Biochemist: The target is a DUF3168 domain-containing protein from Neisseriales: MIEPTLVATFGPLVGGRVFADFAPAGTPLPFATYQQVGGRPVSFLEGAPASKKHARFQINVWSTSRQEAMTIIRLIEDLAVQVPLLGEIEGGAVALYDEAADRRGAMQDFSFWFDA

The starting nanobody, numbered sequentially along its chain, is: EVQLVESGGGVVQPGGSLRLSCAASGFGSIFLIDYWYRQAAGIERELIASITLGGDTNYVDSVKGRFTISRDNSENTMYLQMNSLRAEDTGLYYCAKLVATFDPSRGGSVTLEEVWGQGTLVTVSS

In silico complex, binder last:
Amino acid sequence: MIEPTLVATFGPLVGGRVFADFAPAGTPLPFATYQQVGGRPVSFLEGAPASKKHARFQINVWSTSRQEAMTIIRLIEDLAVQVPLLGEIEGGAVALYDEAADRRGAMQDFSFWFDA
Amino acid sequence: EVQLVESGGGVVQPGGSLRLSCAASGFGSIFLIDYWYRQAAGIERELIASITLGGDTNYVDSVKGRFTISRDNSENTMYLQMNSLRAEDTGLYYCAKLVATFDPSRGGSVTLEEVWGQGTLVTVSS
Repeated sequence: MIEPTLVATFGPLVGGRVFADFAPAGTPLPFATYQQVGGRPVSFLEGAPASKKHARFQINVWSTSRQEAMTIIRLIEDLAVQVPLLGEIEGGAVALYDEAADRRGAMQDFSFWFDA
Repeated sequence: EVQLVESGGGVVQPGGSLRLSCAASGFGSIFLIDYWYRQAAGIERELIASITLGGDTNYVDSVKGRFTISRDNSENTMYLQMNSLRAEDTGLYYCAKLVATFDPSRGGSVTLEEVWGQGTLVTVSS
């Protein structure tokens, strides 16, 4: 499973507040969420080892500060492509605004290989 | 290389105040979160206050309402204002920072590390 490695790698950037899908109500800012939004089946990936899987994840960072949200997502981008994750960037970061909670978000997708 | 230097420790009577400072040096680094820790004799260091890049603060219950963490980015300095000091606040106070650094020799790889100061002694004694 790749999720524990995502949490361990990105956690320090948000004080350990990394959650699947959504954060509990009242979670202090900043925090991050992740969710699997796709992946390529092994049969479509020439040369892939039989034991490897591929998954695409959406990462969201939330903060009271636009600057903080963007700084964190850019660091996530840098960490995502190096050891231990060795992932791929699936597009640029997208700025988000949650009017109800008056918070700023940054969203970006990454894909990873991992052992089945 | 990031280096941290604490100052402002000293001897103060119960109910008194002190302001600790933590000056940081280092270029090409991003400071993500700043911390104050304290260590009383015979006890492990405890995290007492933190401030994020976005300015959000957190405190351990024993110091809430008495201690205030703040930061002056123009001087690259973090502070801890300590009011209503008690004997139990006696100890070594350390600043620490979570720092992102870039290594151009490794293709611009990012390393995260905690950097620590040497500590400054606070003694609350009548």

Structural biologist: All structures and binding effects here are computed, not measured.

Biochemist: Suppose T52N and F102M are introduced into the binder. What happens to binding?

Structural biologist: It is predicted to weaken, so the start remains our reference. There, T52 in CDR2 grazes target P30 and E68, while F102 in CDR3 brushes target L75 and D78. The variant has no reliable pose, and the mutations' effects can't be separated.

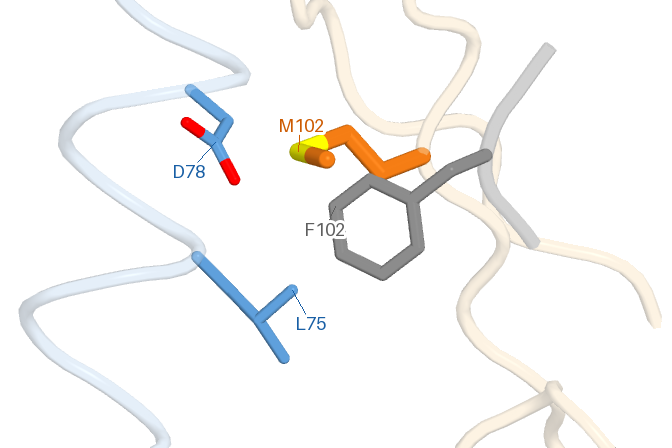
F102M overlaid on the reference pose near target L75 and D78, with the old side chain gray, the new orange and target residues blue. Dashes in these pictures mark polar contacts in a single prediction; some don't hold up in repeat predictions, and the text doesn't count them.

Biochemist: Any binding penalty from I30V with L98Y?

Structural biologist: Yes, a predicted penalty. In the reference, I30 in CDR1 rests against target T71, and L98 in CDR3 just reaches target P12. Tyrosine might be too bulky, but the variant can't be placed confidently, and either mutation could be responsible.

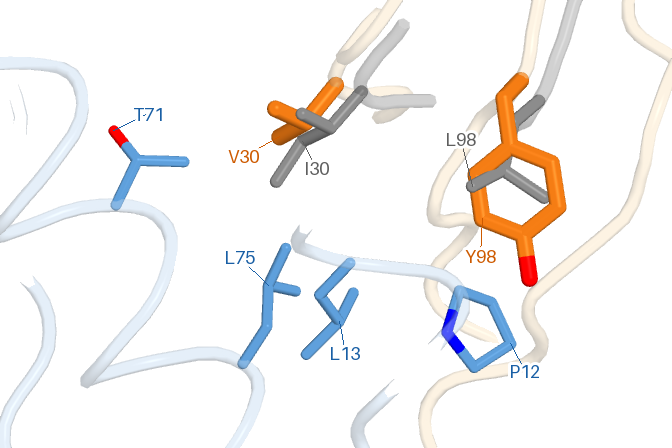
I30V and L98Y with target P12, L13, T71 and L75.

Biochemist: Tell me plainly whether L98V alone helps or harms.

Structural biologist: It helps greatly in the prediction, and becomes the reference. Valine packs against target P12, which leucine only skims. Binder I33 also gains contact with target V14, and binder L112 with target L79, suggesting that the shorter side chain lets neighboring hydrophobic surfaces settle together.

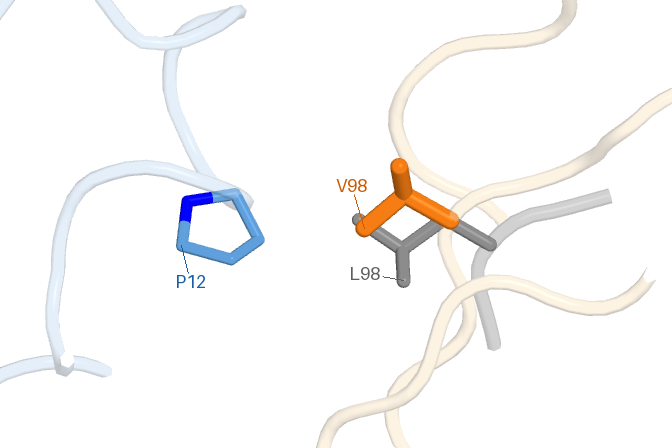
L98V with target P12.

Biochemist: Is I30L with L53Y likely to hurt the interaction?

Structural biologist: Yes, it is expected to hurt badly. Binder I30 now only brushes target T71 and L75, but L53 in CDR2 lies against target E68 and T71, with a backbone hydrogen bond to E68. An aromatic ring may not fit there, though this double mutant gives no dependable pose to check.

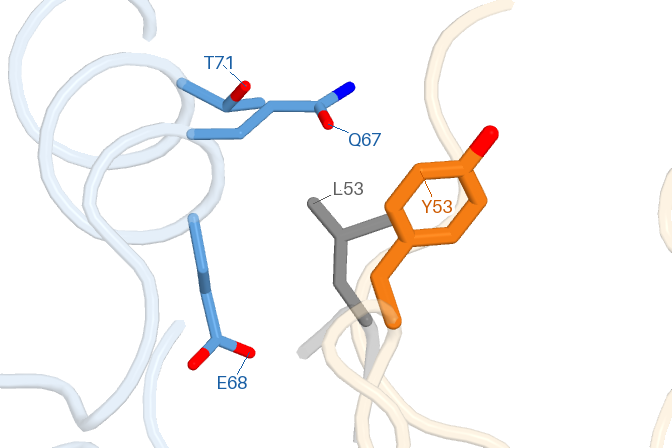
L53Y overlaid on the reference pose near target Q67, E68 and T71.

Biochemist: How does L53T alone fare against the reference?

Structural biologist: Far worse in the prediction, with no clear binding arrangement. Threonine is shorter and more polar, so it probably can't replace leucine's packing against target E68 and T71.

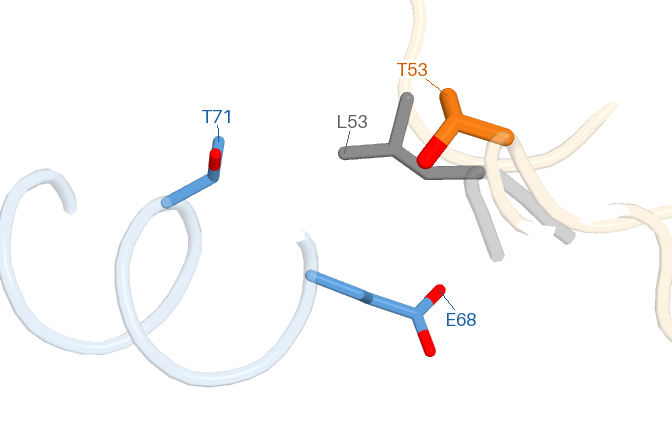
L53T overlaid on the reference pose near target E68 and T71.

Biochemist: Is binding lower or higher after G54Y with A100V?

Structural biologist: Predicted binding is much lower. In the reference, G54 makes a backbone hydrogen bond to target E68, and A100 sits against target L75. Both mutations add bulk facing helical residues, so crowding is plausible, but the variant's placement is uncertain.

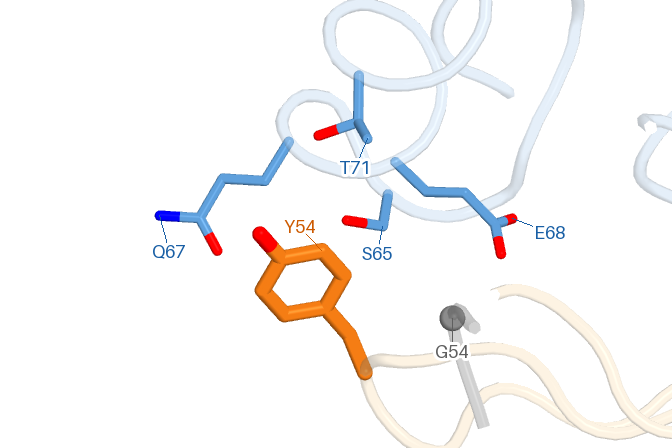
G54Y with target S65, Q67, E68 and T71.

Biochemist: Suppose a step introduces V98K and G108Y. What happens?

Structural biologist: Binding is expected to weaken sharply, and no trustworthy pose emerges. Lysine puts a long, charged chain where valine meets the nonpolar ring of target P12, whereas binder G108 has no stable contact to lose. That casts suspicion on V98K without isolating it.

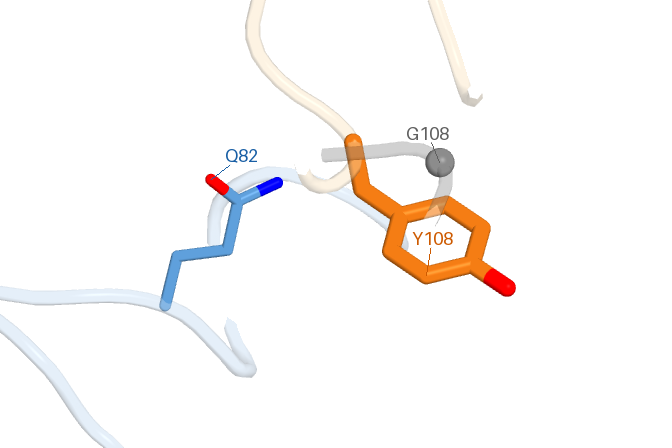
G108Y with target Q82.

Biochemist: Any penalty from V110Q?

Structural biologist: Yes, a large predicted one. V110 in CDR3 leans on target D78 and forms a backbone hydrogen bond to target Q82. The variant can't be positioned reliably; perhaps the longer, polar glutamine unsettles this stretch of the loop.

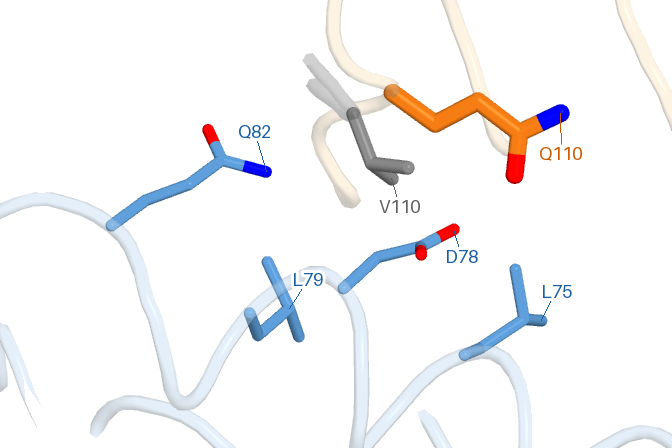
V110Q with target L75, D78, L79 and Q82.

Biochemist: Plainly, does V98M help or harm?

Structural biologist: It harms predicted binding, so valine stays. Both residues pack against target P12, so that contact doesn't explain the difference. Since leucine also trails valine, I infer that compactness matters here beyond being hydrophobic.

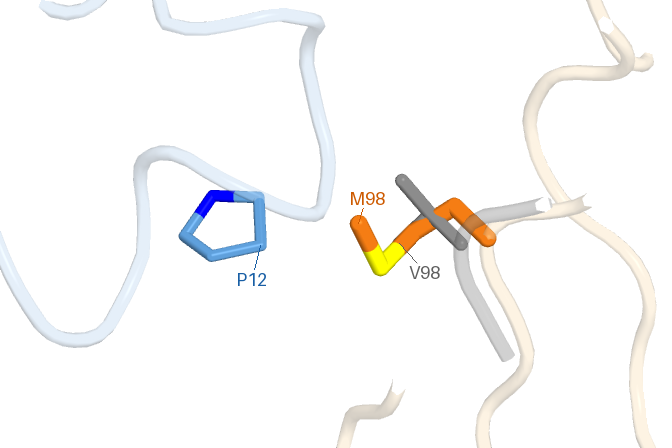
V98M with target P12.

Biochemist: Is G108Y with S109R likely to hurt?

Structural biologist: No, the pair is predicted to help, and both enter the reference. Arginine lies against target Q82, which serine scarcely reaches. Y108, like glycine, finds no lasting partner, and binder L112 loses its packing with target L79. Arginine's reach may explain the gain, though no variant isolates it. Tyrosine's being tolerated here also points toward V98K as the earlier problem.

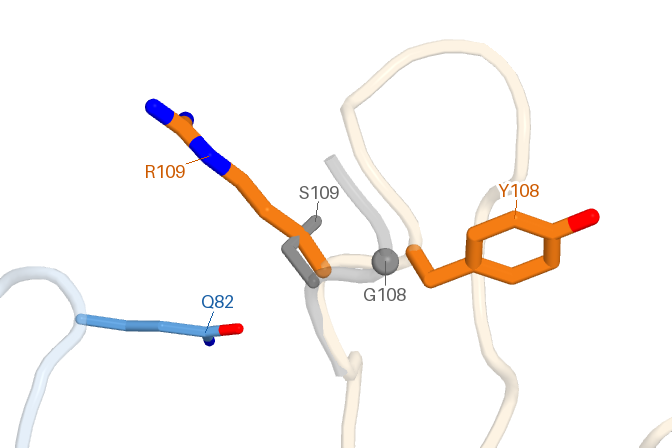
S109R and G108Y with target Q82.

Biochemist: How does D56M fare by comparison?

Structural biologist: Better in the prediction, and it is carried forward. D56 in CDR2 hydrogen-bonds to target T64 but sits near target E68, another negative charge. Methionine only grazes target L29 and T64, so relief from repulsion probably outweighs the lost bond.

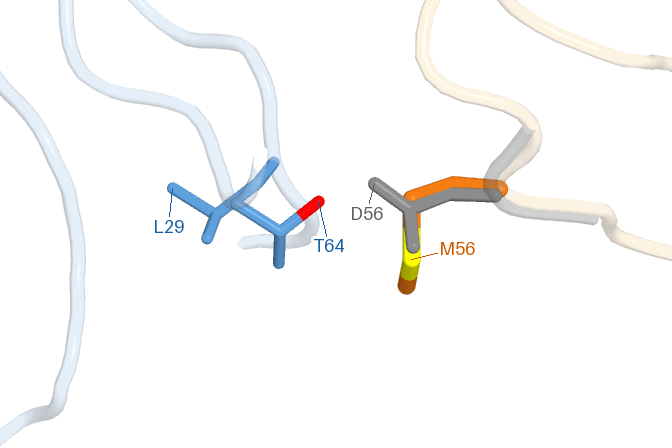
D56M with target L29 and T64.

Biochemist: Is binding lower or higher after V110P?

Structural biologist: Much lower, as modelled. Packing shifts from target D78 and L79 to L75 and D78, while the backbone hydrogen bond to target Q82 persists. Losing L79 or stiffening the loop might matter, but the contacts don't fully explain so large a drop.

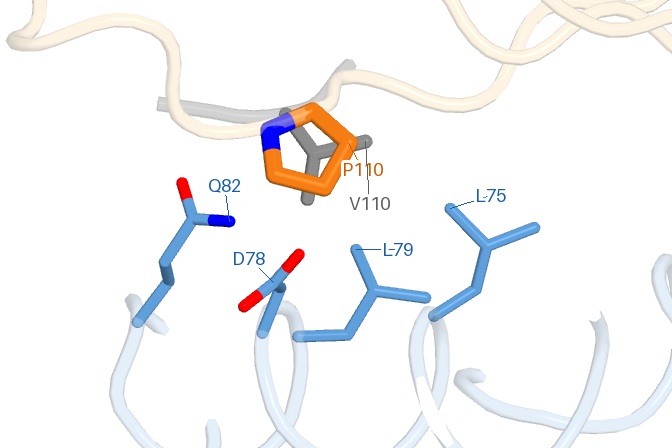
V110P with target L75, D78, L79 and Q82.

Biochemist: Suppose E114T is introduced. What happens?

Structural biologist: Little change is predicted, and the reference keeps glutamate. Neither side chain at this CDR3 position engages the target consistently, which may be why removing the charge hardly matters.

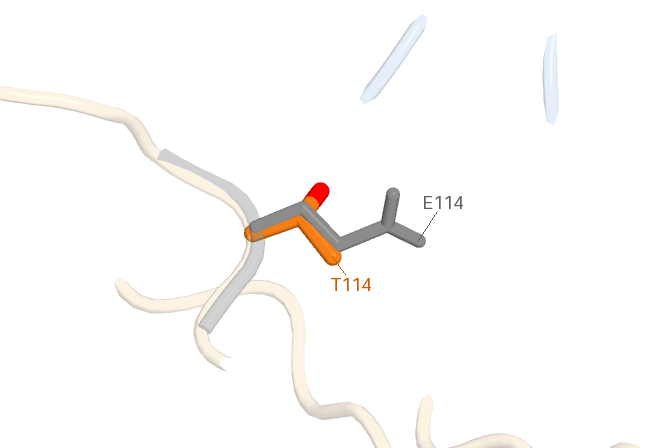
E114T, with no target residue close enough to draw.

Biochemist: Any penalty from I33V?

Structural biologist: Yes, computed binding weakens. I33 in CDR1 nestles against target V14, while valine holds no steady contact. Being one carbon smaller apparently leaves it short of that hydrophobic partner.

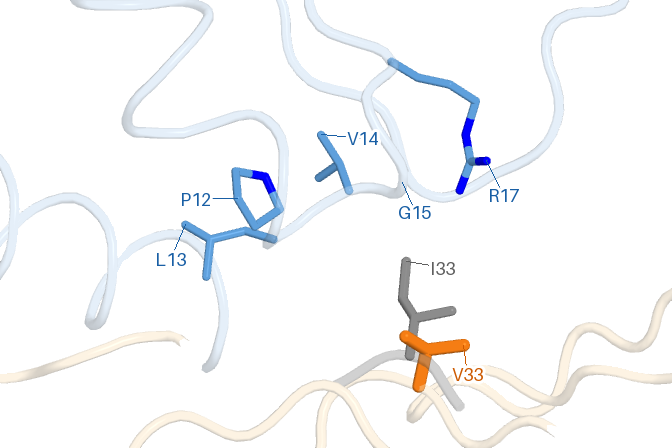
I33V with target P12, L13, V14, G15 and R17.

Biochemist: Does N58S help or harm?

Structural biologist: Neither, really, according to the prediction, so asparagine stays. This step exchanges two polar residues in CDR2, neither of which maintains contact with the target.

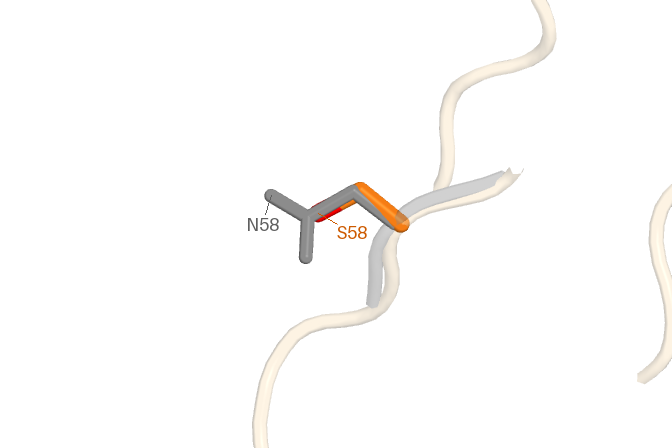
N58S, with no target residue close enough to draw.

Biochemist: Is T52M with L53R likely to hurt?

Structural biologist: Yes, predicted binding falls steeply, leaving no convincing pose. In the reference, T52 now packs against target P30, and L53 against target E68 and T71. Arginine might seem a natural partner for E68, but leucine's nonpolar fit may matter more. Methionine could also crowd P30.

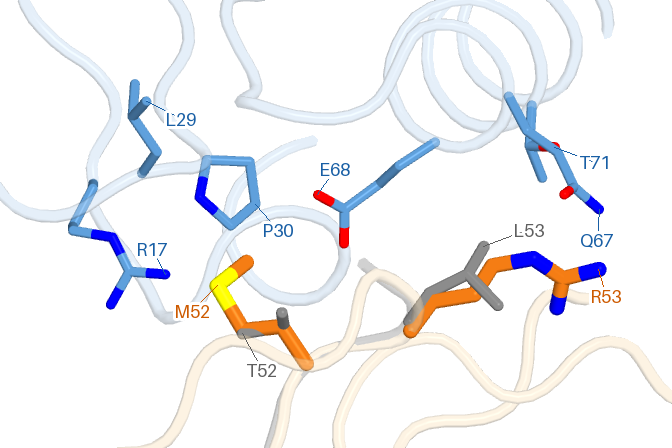
T52M and L53R overlaid on the reference pose near target P30, E68, T71 and their neighbors.

Biochemist: Which design ranks highest overall?

Structural biologist: The one carrying D56M, L98V, G108Y and S109R. It has a confidently modelled interface and is predicted to bind far better than the start.

Its sequence is: EVQLVESGGGVVQPGGSLRLSCAASGFGSIFLIDYWYRQAAGIERELIASITLGGMTNYVDSVKGRFTISRDNSENTMYLQMNSLRAEDTGLYYCAKVVATFDPSRGYRVTLEEVWGQGTLVTVSS

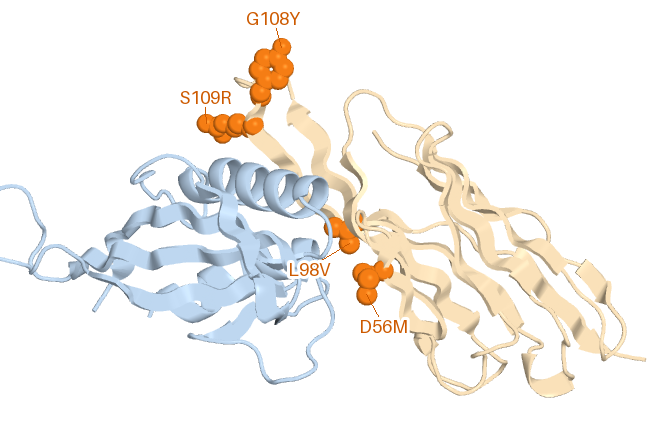
The whole final complex, with the target pale blue, the binder pale orange and side chains that differ from the start as orange spheres.

Biochemist: What does this target want from a binder?

Structural biologist: The predictions favor closely sized hydrophobic side chains. Around target P12, L13 and V14, that means a compact valine at binder position 98 and isoleucine's reach at 33, supported by binder L32 and L112. Binder L32, A100 and F102 cover target L75, while binder V110 meets target D78 and L79 and makes a backbone hydrogen bond to Q82. Binder R109 adds packing on target Q82, though its benefit appears only in combination with Y108.

In CDR2, they favor leucine at 53 against target E68 and T71, backbone hydrogen bonds from 53 and 54 to E68, and an uncharged residue at 56, with binder T52 resting on target P30.

They disfavor negative charge near target E68, longer side chains at binder 98, a shorter one at 33, threonine at 53, and glutamine or proline at 110. Extra bulk at 52, 53, 54 or 100 also looks risky, though that evidence comes only from paired mutations.